Engineer: The target is a nucleotidyltransferase from Bacteroidota, possibly just one domain of it: MEPNALIIQKIKTFFLDKPVKKVYVFGSFARGEANENSDIDLYLELDYQQNTGLAFYGWFEQLKELLHVDVDLVTTNSASPYLKPFIEKDKRLVYERLS

The starting binder is a nanobody: QVQLVESGGGLVRPGGSLRLSCAASGSDFELYIMGWYRQAPGKQRELVARIFSDGDTLYADSVKGRFTISRDNAKNAVYLQMNSLKPEDTAVYYCNAIELSYYLEQYWGQGTQVTVSS

Predicted starting complex, target first:
């Protein structure tokens, strides 16, 4: 529980300065089945008034360095219709920008 | 609450080095996420470096390899070692603290000027 709490705080803090409206975890981490070597799956609702592309790849690299595990990033705009129902079932909100 | 006071800014030639310090007053320094932001004239404030309570760090791409953030919990201090300075690094540098265990409340210092010029 406490190691997962630190991971969540790092995720929250990472996205404070990013053009992102909401961040969810999903998959094994969201289900409480993760261990120290498990991937972390993040589902992002971007602020689409910003550019995409290269900034997104920078986040991927920075998150992997910060969290010391593999991180999967999926956006609400890029998730396949086939994958999306499974993400929506598992997801847990971990960050939301105050409007 | 925490109060933050930056020091160590100044004028330096390109390629030179500076070390910024931030003294924090208040309790529970070790629980804060500490960082440095900078703002150049006419630009938005940007994150330079961040150091978490467990010692993990994050850097802006433009400074990676040249700048090093560190903290000393015994002295309630955070530092930014800036090497290989470029004119593009000219800005006011701000110390930032984020309270880890609550609403992620942010605290800011008054800033210290760094000028890189021949």

Where do they meet?

Analyst: At a largely helical patch of the target, including Q9, K10, K12, T13 and L66, along with D17 in a loop. All three binder CDRs and some framework residues take part. Numbering is sequential along each chain, with no antibody scheme. Every structure and every verdict on binding here is computed rather than measured.

Engineer: I'm worried that F to M at position 52 might wreck binding. Should I be?

Analyst: Yes, binding is predicted to worsen sharply. In CDR2, F52 rests against the target's K10, T13 and L66, whereas the methionine variant has no reliable placement on the target. A flexible chain may be a poor substitute for a flat, rigid ring.

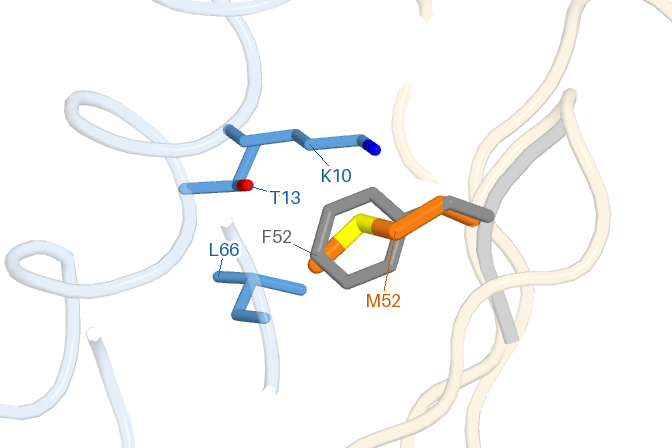
F to M at position 52 beside target K10, T13 and L66, with the old side chain gray, the new one orange and target residues blue. Here and below, any dashes link polar atoms that lie close in one sampled model; the text goes by what most predictions agree on, which may be fewer bonds.

Engineer: What consequence does F to Y at position 52 have?

Analyst: Predicted binding becomes stronger. The ring still lies against target K10 and L66, and tyrosine now hydrogen-bonds to T13, plausibly through its added hydroxyl. The binder's R50 also gains a hydrogen bond to the T13 backbone, and its I98 comes into contact with T13. This variant becomes the parent sequence, on which further edits are made.

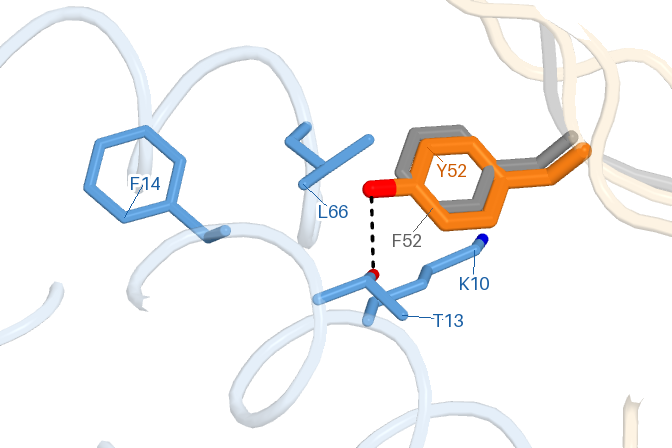
F to Y at position 52, with target K10, T13, F14 and L66.

Engineer: Does L to R at position 100 improve binding?

Analyst: No, it is expected to make binding far worse. L100, in CDR3, touches the target's M1 and Q9, but with arginine no dependable complex emerges. A long, positive side chain may be unwelcome near the target's lysines.

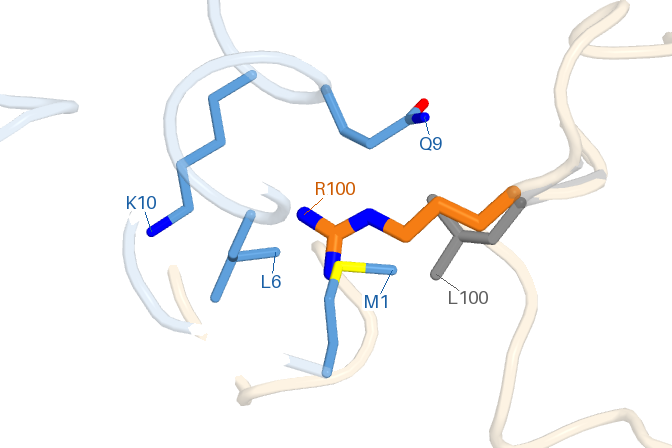
L to R at position 100, laid onto the parent's pose, with target M1, L6, Q9 and K10.

Engineer: I'm deciding whether to order R to S at position 50. Does it bind better or worse than the parent sequence?

Analyst: Much worse, by prediction. R50 in CDR2 forms a salt bridge with target D17, leans on T13 and hydrogen-bonds to its backbone. The serine variant finds no convincing binding position, presumably because serine has neither the reach nor the charge for that job.

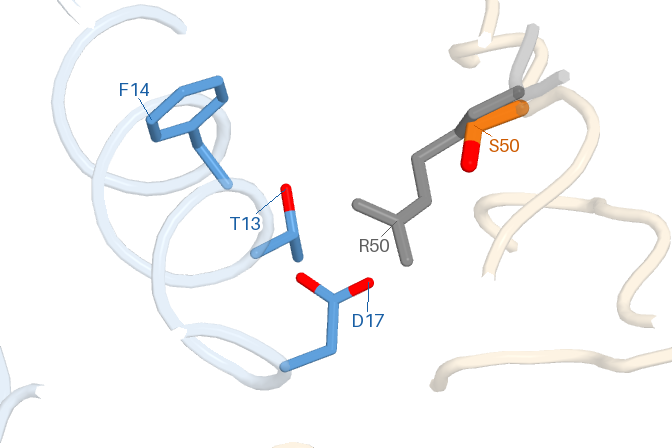
R to S at position 50, with target T13, F14 and D17.

Engineer: Does L to D at position 100 make the association less stable?

Analyst: No, the modelled association becomes more stable. Aspartate gives up leucine's contact with target M1, but stays against Q9, hydrogen-bonds to it and forms a salt bridge with K12. The binder's I33 now reaches Q9 too, while its Y102 and Y103 meet target L98. Given arginine's result, charge complementarity is a likely explanation. The parent sequence now carries both Y52 and D100.

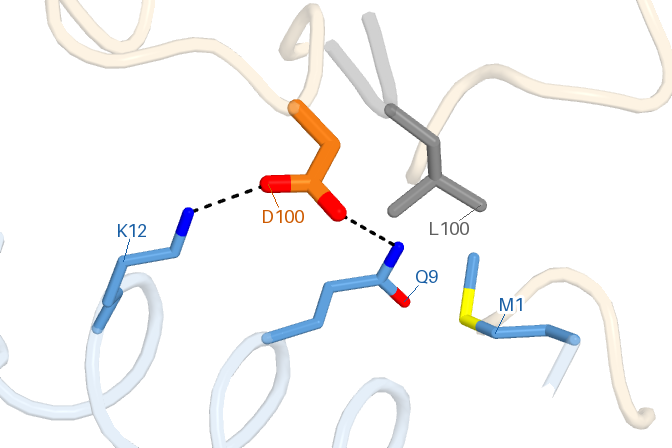
L to D at position 100, with target M1, Q9 and K12.

Engineer: Should I worry about D to G at position 28?

Analyst: No, it seems to leave predicted binding alone. Neither residue at this CDR1 position makes lasting contact with the target, so there is little to lose or gain. The parent keeps D28.

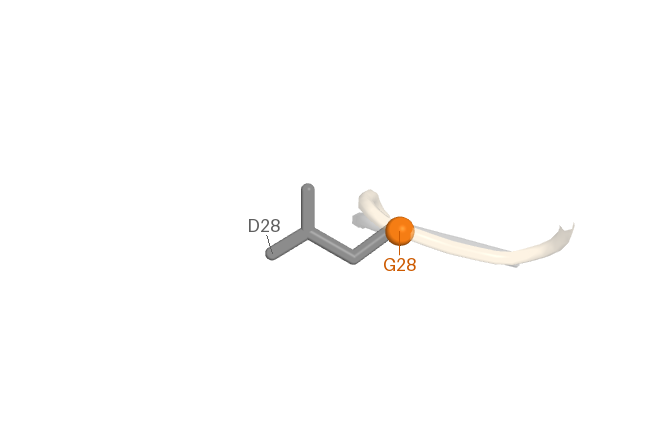
D to G at position 28, with no target residue close enough to draw.

Engineer: What does L to R at position 104 do to binding?

Analyst: Binding becomes weaker in the prediction. L104 in CDR3 nestles against target K12, L16 and Y95. Arginine keeps Y95, reaches L98 and hydrogen-bonds to the E96 backbone, but leaves K12 and L16. The binder's Y102 and Y103 also lose target L98, and its Q106 loses L16. The new hydrogen bond apparently cannot repay the lost nonpolar packing.

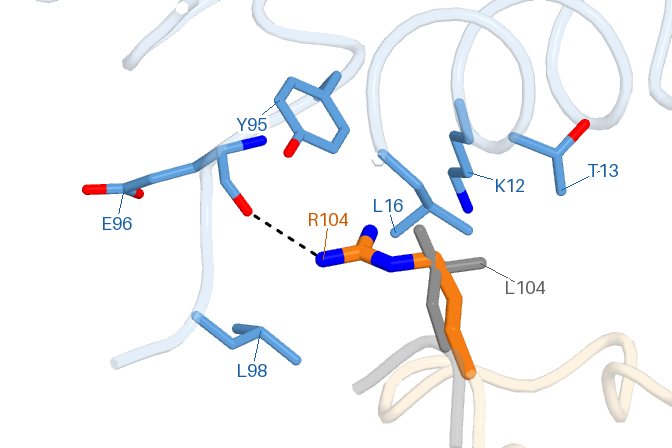
L to R at position 104, with target K12, T13, L16, Y95, E96 and L98.

Engineer: Does L to N at position 104 improve binding?

Analyst: No, computed binding is worse. Asparagine only grazes target K12 and loses leucine's contacts with L16 and Y95. It is close to leucine in size but polar, so both edits here suggest that this spot prefers a hydrophobic side chain. L104 stays.

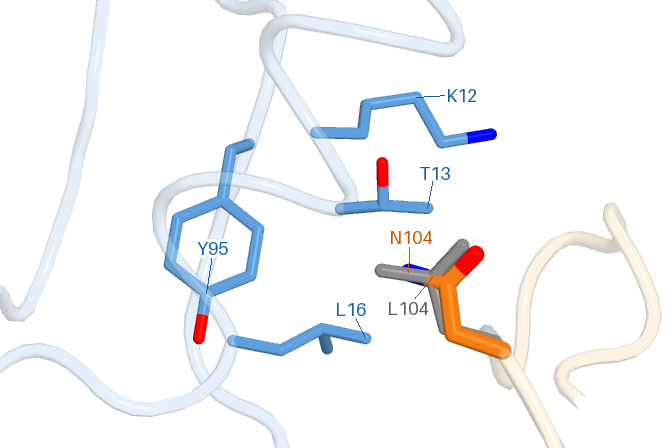
L to N at position 104, with target K12, T13, L16 and Y95.

Engineer: If I order I to Y at position 98, should I expect better or worse binding?

Analyst: Far worse; predicted binding drops steeply. The binder's I98 sits against target T13 and L16, and tyrosine retains only L16. Further along CDR3, Y102 and Y103 come away from target L98, and L104 from Y95. The larger ring may not fit here without displacing the loop.

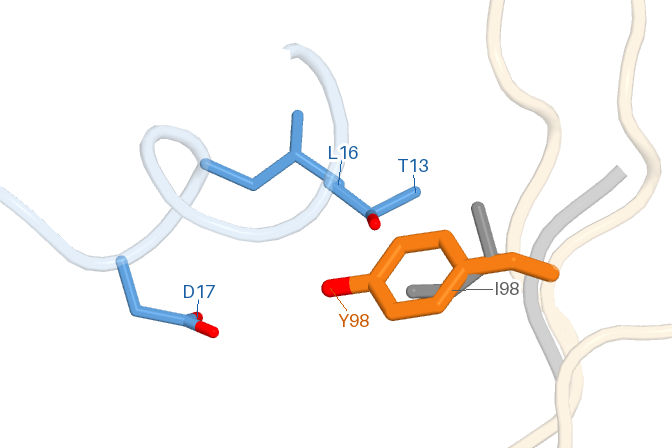
I to Y at position 98, with target T13, L16 and D17.

Engineer: Does Q to M at position 106 destabilize the complex?

Analyst: No, modelled stability is about the same. Q106 in CDR3 touches target L16, while methionine holds no persistent contact, so that interaction seems to matter little. The parent keeps glutamine.

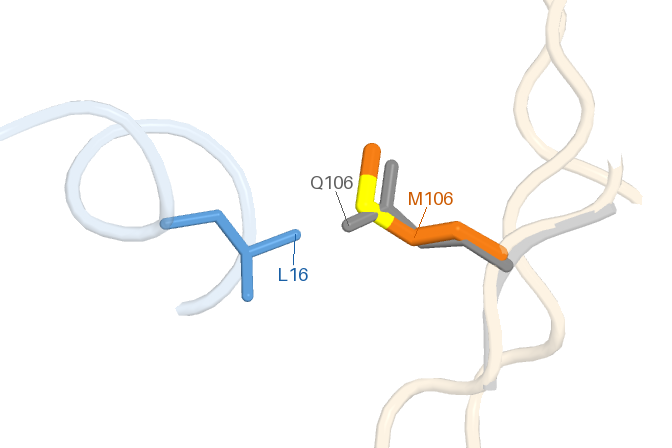
Q to M at position 106, with target L16.

Engineer: I'm worried T to Y at position 57 might hurt binding. Should I be?

Analyst: No, predicted binding hardly moves. Threonine and tyrosine alike only brush target L66 from this CDR2 position, so the added bulk finds nothing new to grip. T57 remains.

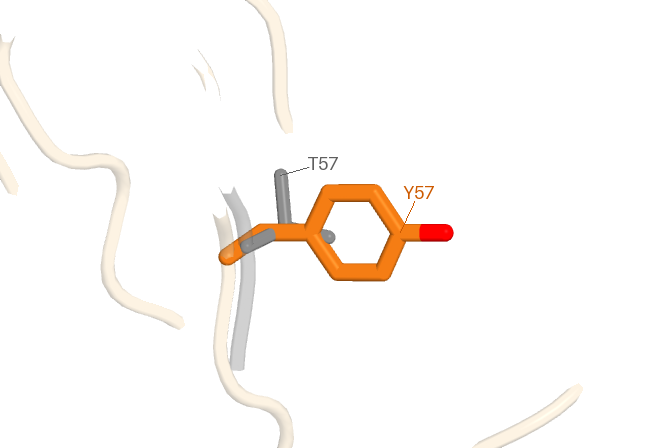
T to Y at position 57, with no target residue close enough to draw.

Engineer: What follows from R to H at position 50?

Analyst: Binding is expected to weaken. Histidine loses the salt bridge to target D17 and the backbone hydrogen bond to T13, which it now scarcely reaches. The binder's framework Y37 also loses its hydrogen bond and packing with D17. Histidine is shorter than arginine and mostly neutral, so, as with serine, reach and charge seem to be missing. R50 stays.

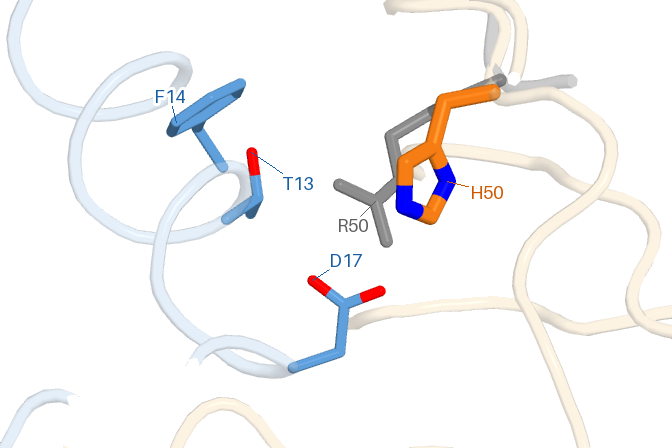
R to H at position 50, with target T13, F14 and D17.

Engineer: Does Y to R at position 102 improve binding?

Analyst: No, it's predicted to be roughly neutral. Y102 in CDR3 lies against target L98, and arginine settles on no partner. That contact appears dispensable, though the edit isn't carried forward.

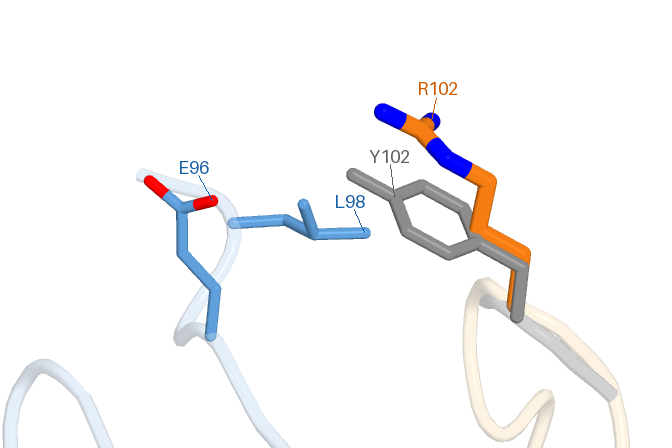
Y to R at position 102, with target E96 and L98.

Engineer: Suppose I order Y to K at position 102. Better or worse than the parent sequence?

Analyst: Neither; computed binding is about the same. Lysine also gives up target L98 without forming a stable contact, even with the acidic E96 nearby. The position looks tolerant, and the parent retains Y102.

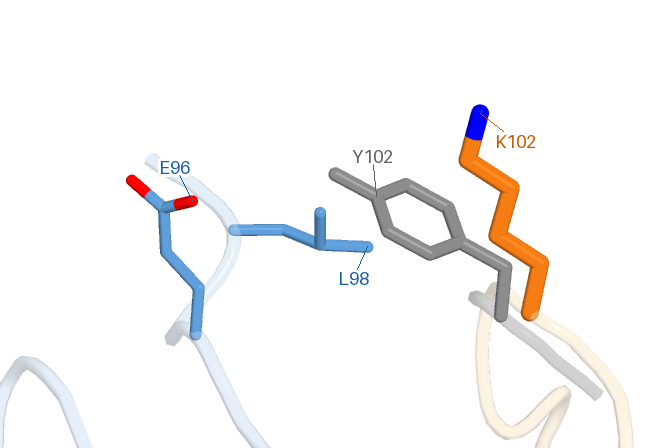
Y to K at position 102, with target E96 and L98.

Engineer: Does Y to V at position 52 make the association less stable?

Analyst: Yes, far less stable in the prediction. Valine still touches target K10 but loses L66 and the hydrogen bond to T13. The neighbouring binder residue S53 gains hydrogen bonds to target Q9 through its backbone and side chain, yet these don't compensate. Valine is probably too small to span the surface a ring covers.

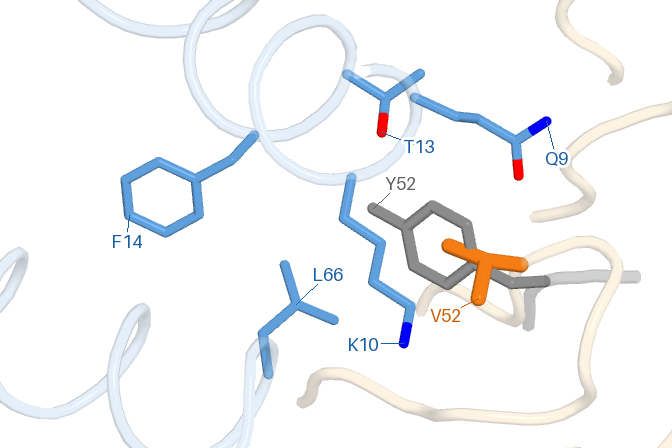
Y to V at position 52, with target Q9, K10, T13, F14 and L66.

Engineer: Could Y to R at position 52 wreck binding?

Analyst: Yes, binding is predicted to fall heavily. Where tyrosine engages target K10, T13 and L66, the arginine variant yields no trustworthy arrangement. Positive charge beside K10 may hurt, but neutral methionine and valine also fare badly, so the shared problem is likely the missing aromatic ring.

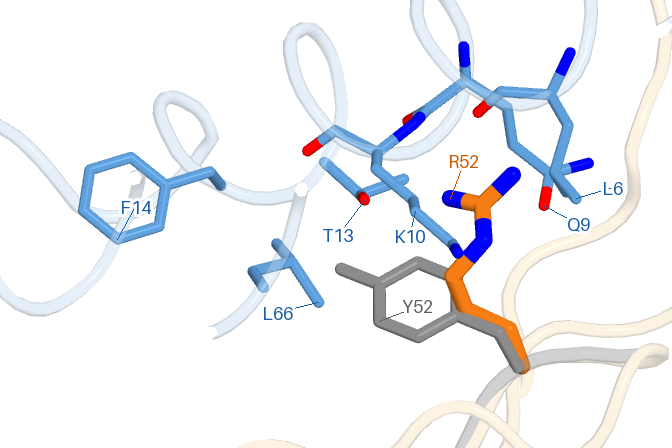
Y to R at position 52, laid onto the parent's pose, with target L6, Q9, K10, T13, F14 and L66.

Engineer: Which design comes out best overall?

Analyst: The one combining F to Y at position 52 with L to D at position 100. It is predicted to bind far better than the start, with moderate confidence in its interface: QVQLVESGGGLVRPGGSLRLSCAASGSDFELYIMGWYRQAPGKQRELVARIYSDGDTLYADSVKGRFTISRDNAKNAVYLQMNSLKPEDTAVYYCNAIEDSYYLEQYWGQGTQVTVSS

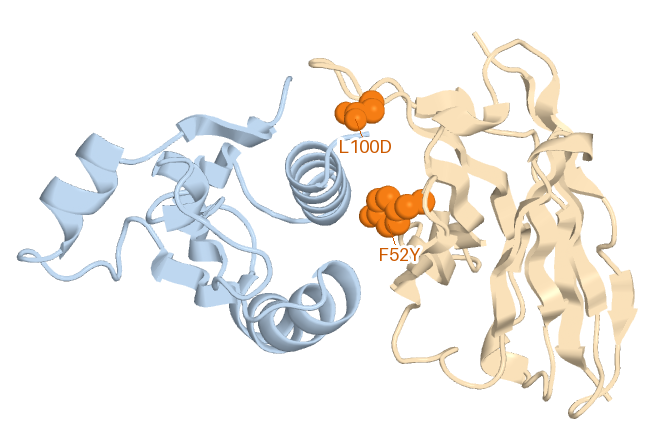
The whole final complex, with the target pale blue, the binder pale orange and side chains that differ from the start as orange spheres.

Engineer: So what does this target want from a binder?

Analyst: The predictions favor an aromatic ring at binder position 52, preferably tyrosine, against target K10, T13 and L66. They favor arginine at 50 to reach target D17, and aspartate at 100 to pair with Q9 and K12. Medium-sized aliphatic side chains suit 98 and 104, on either side of the CDR3 tip, where both meet target L16. The binder's Y37, D54, D56, L58 and K64 also make contacts, but no edit tests their worth. Positions 28, 57, 102 and 106 tolerate the edits tried, without gain. The predictions argue against removing the ring at 52, shortening 50, putting positive charge at 100, enlarging 98 to tyrosine or making 104 polar.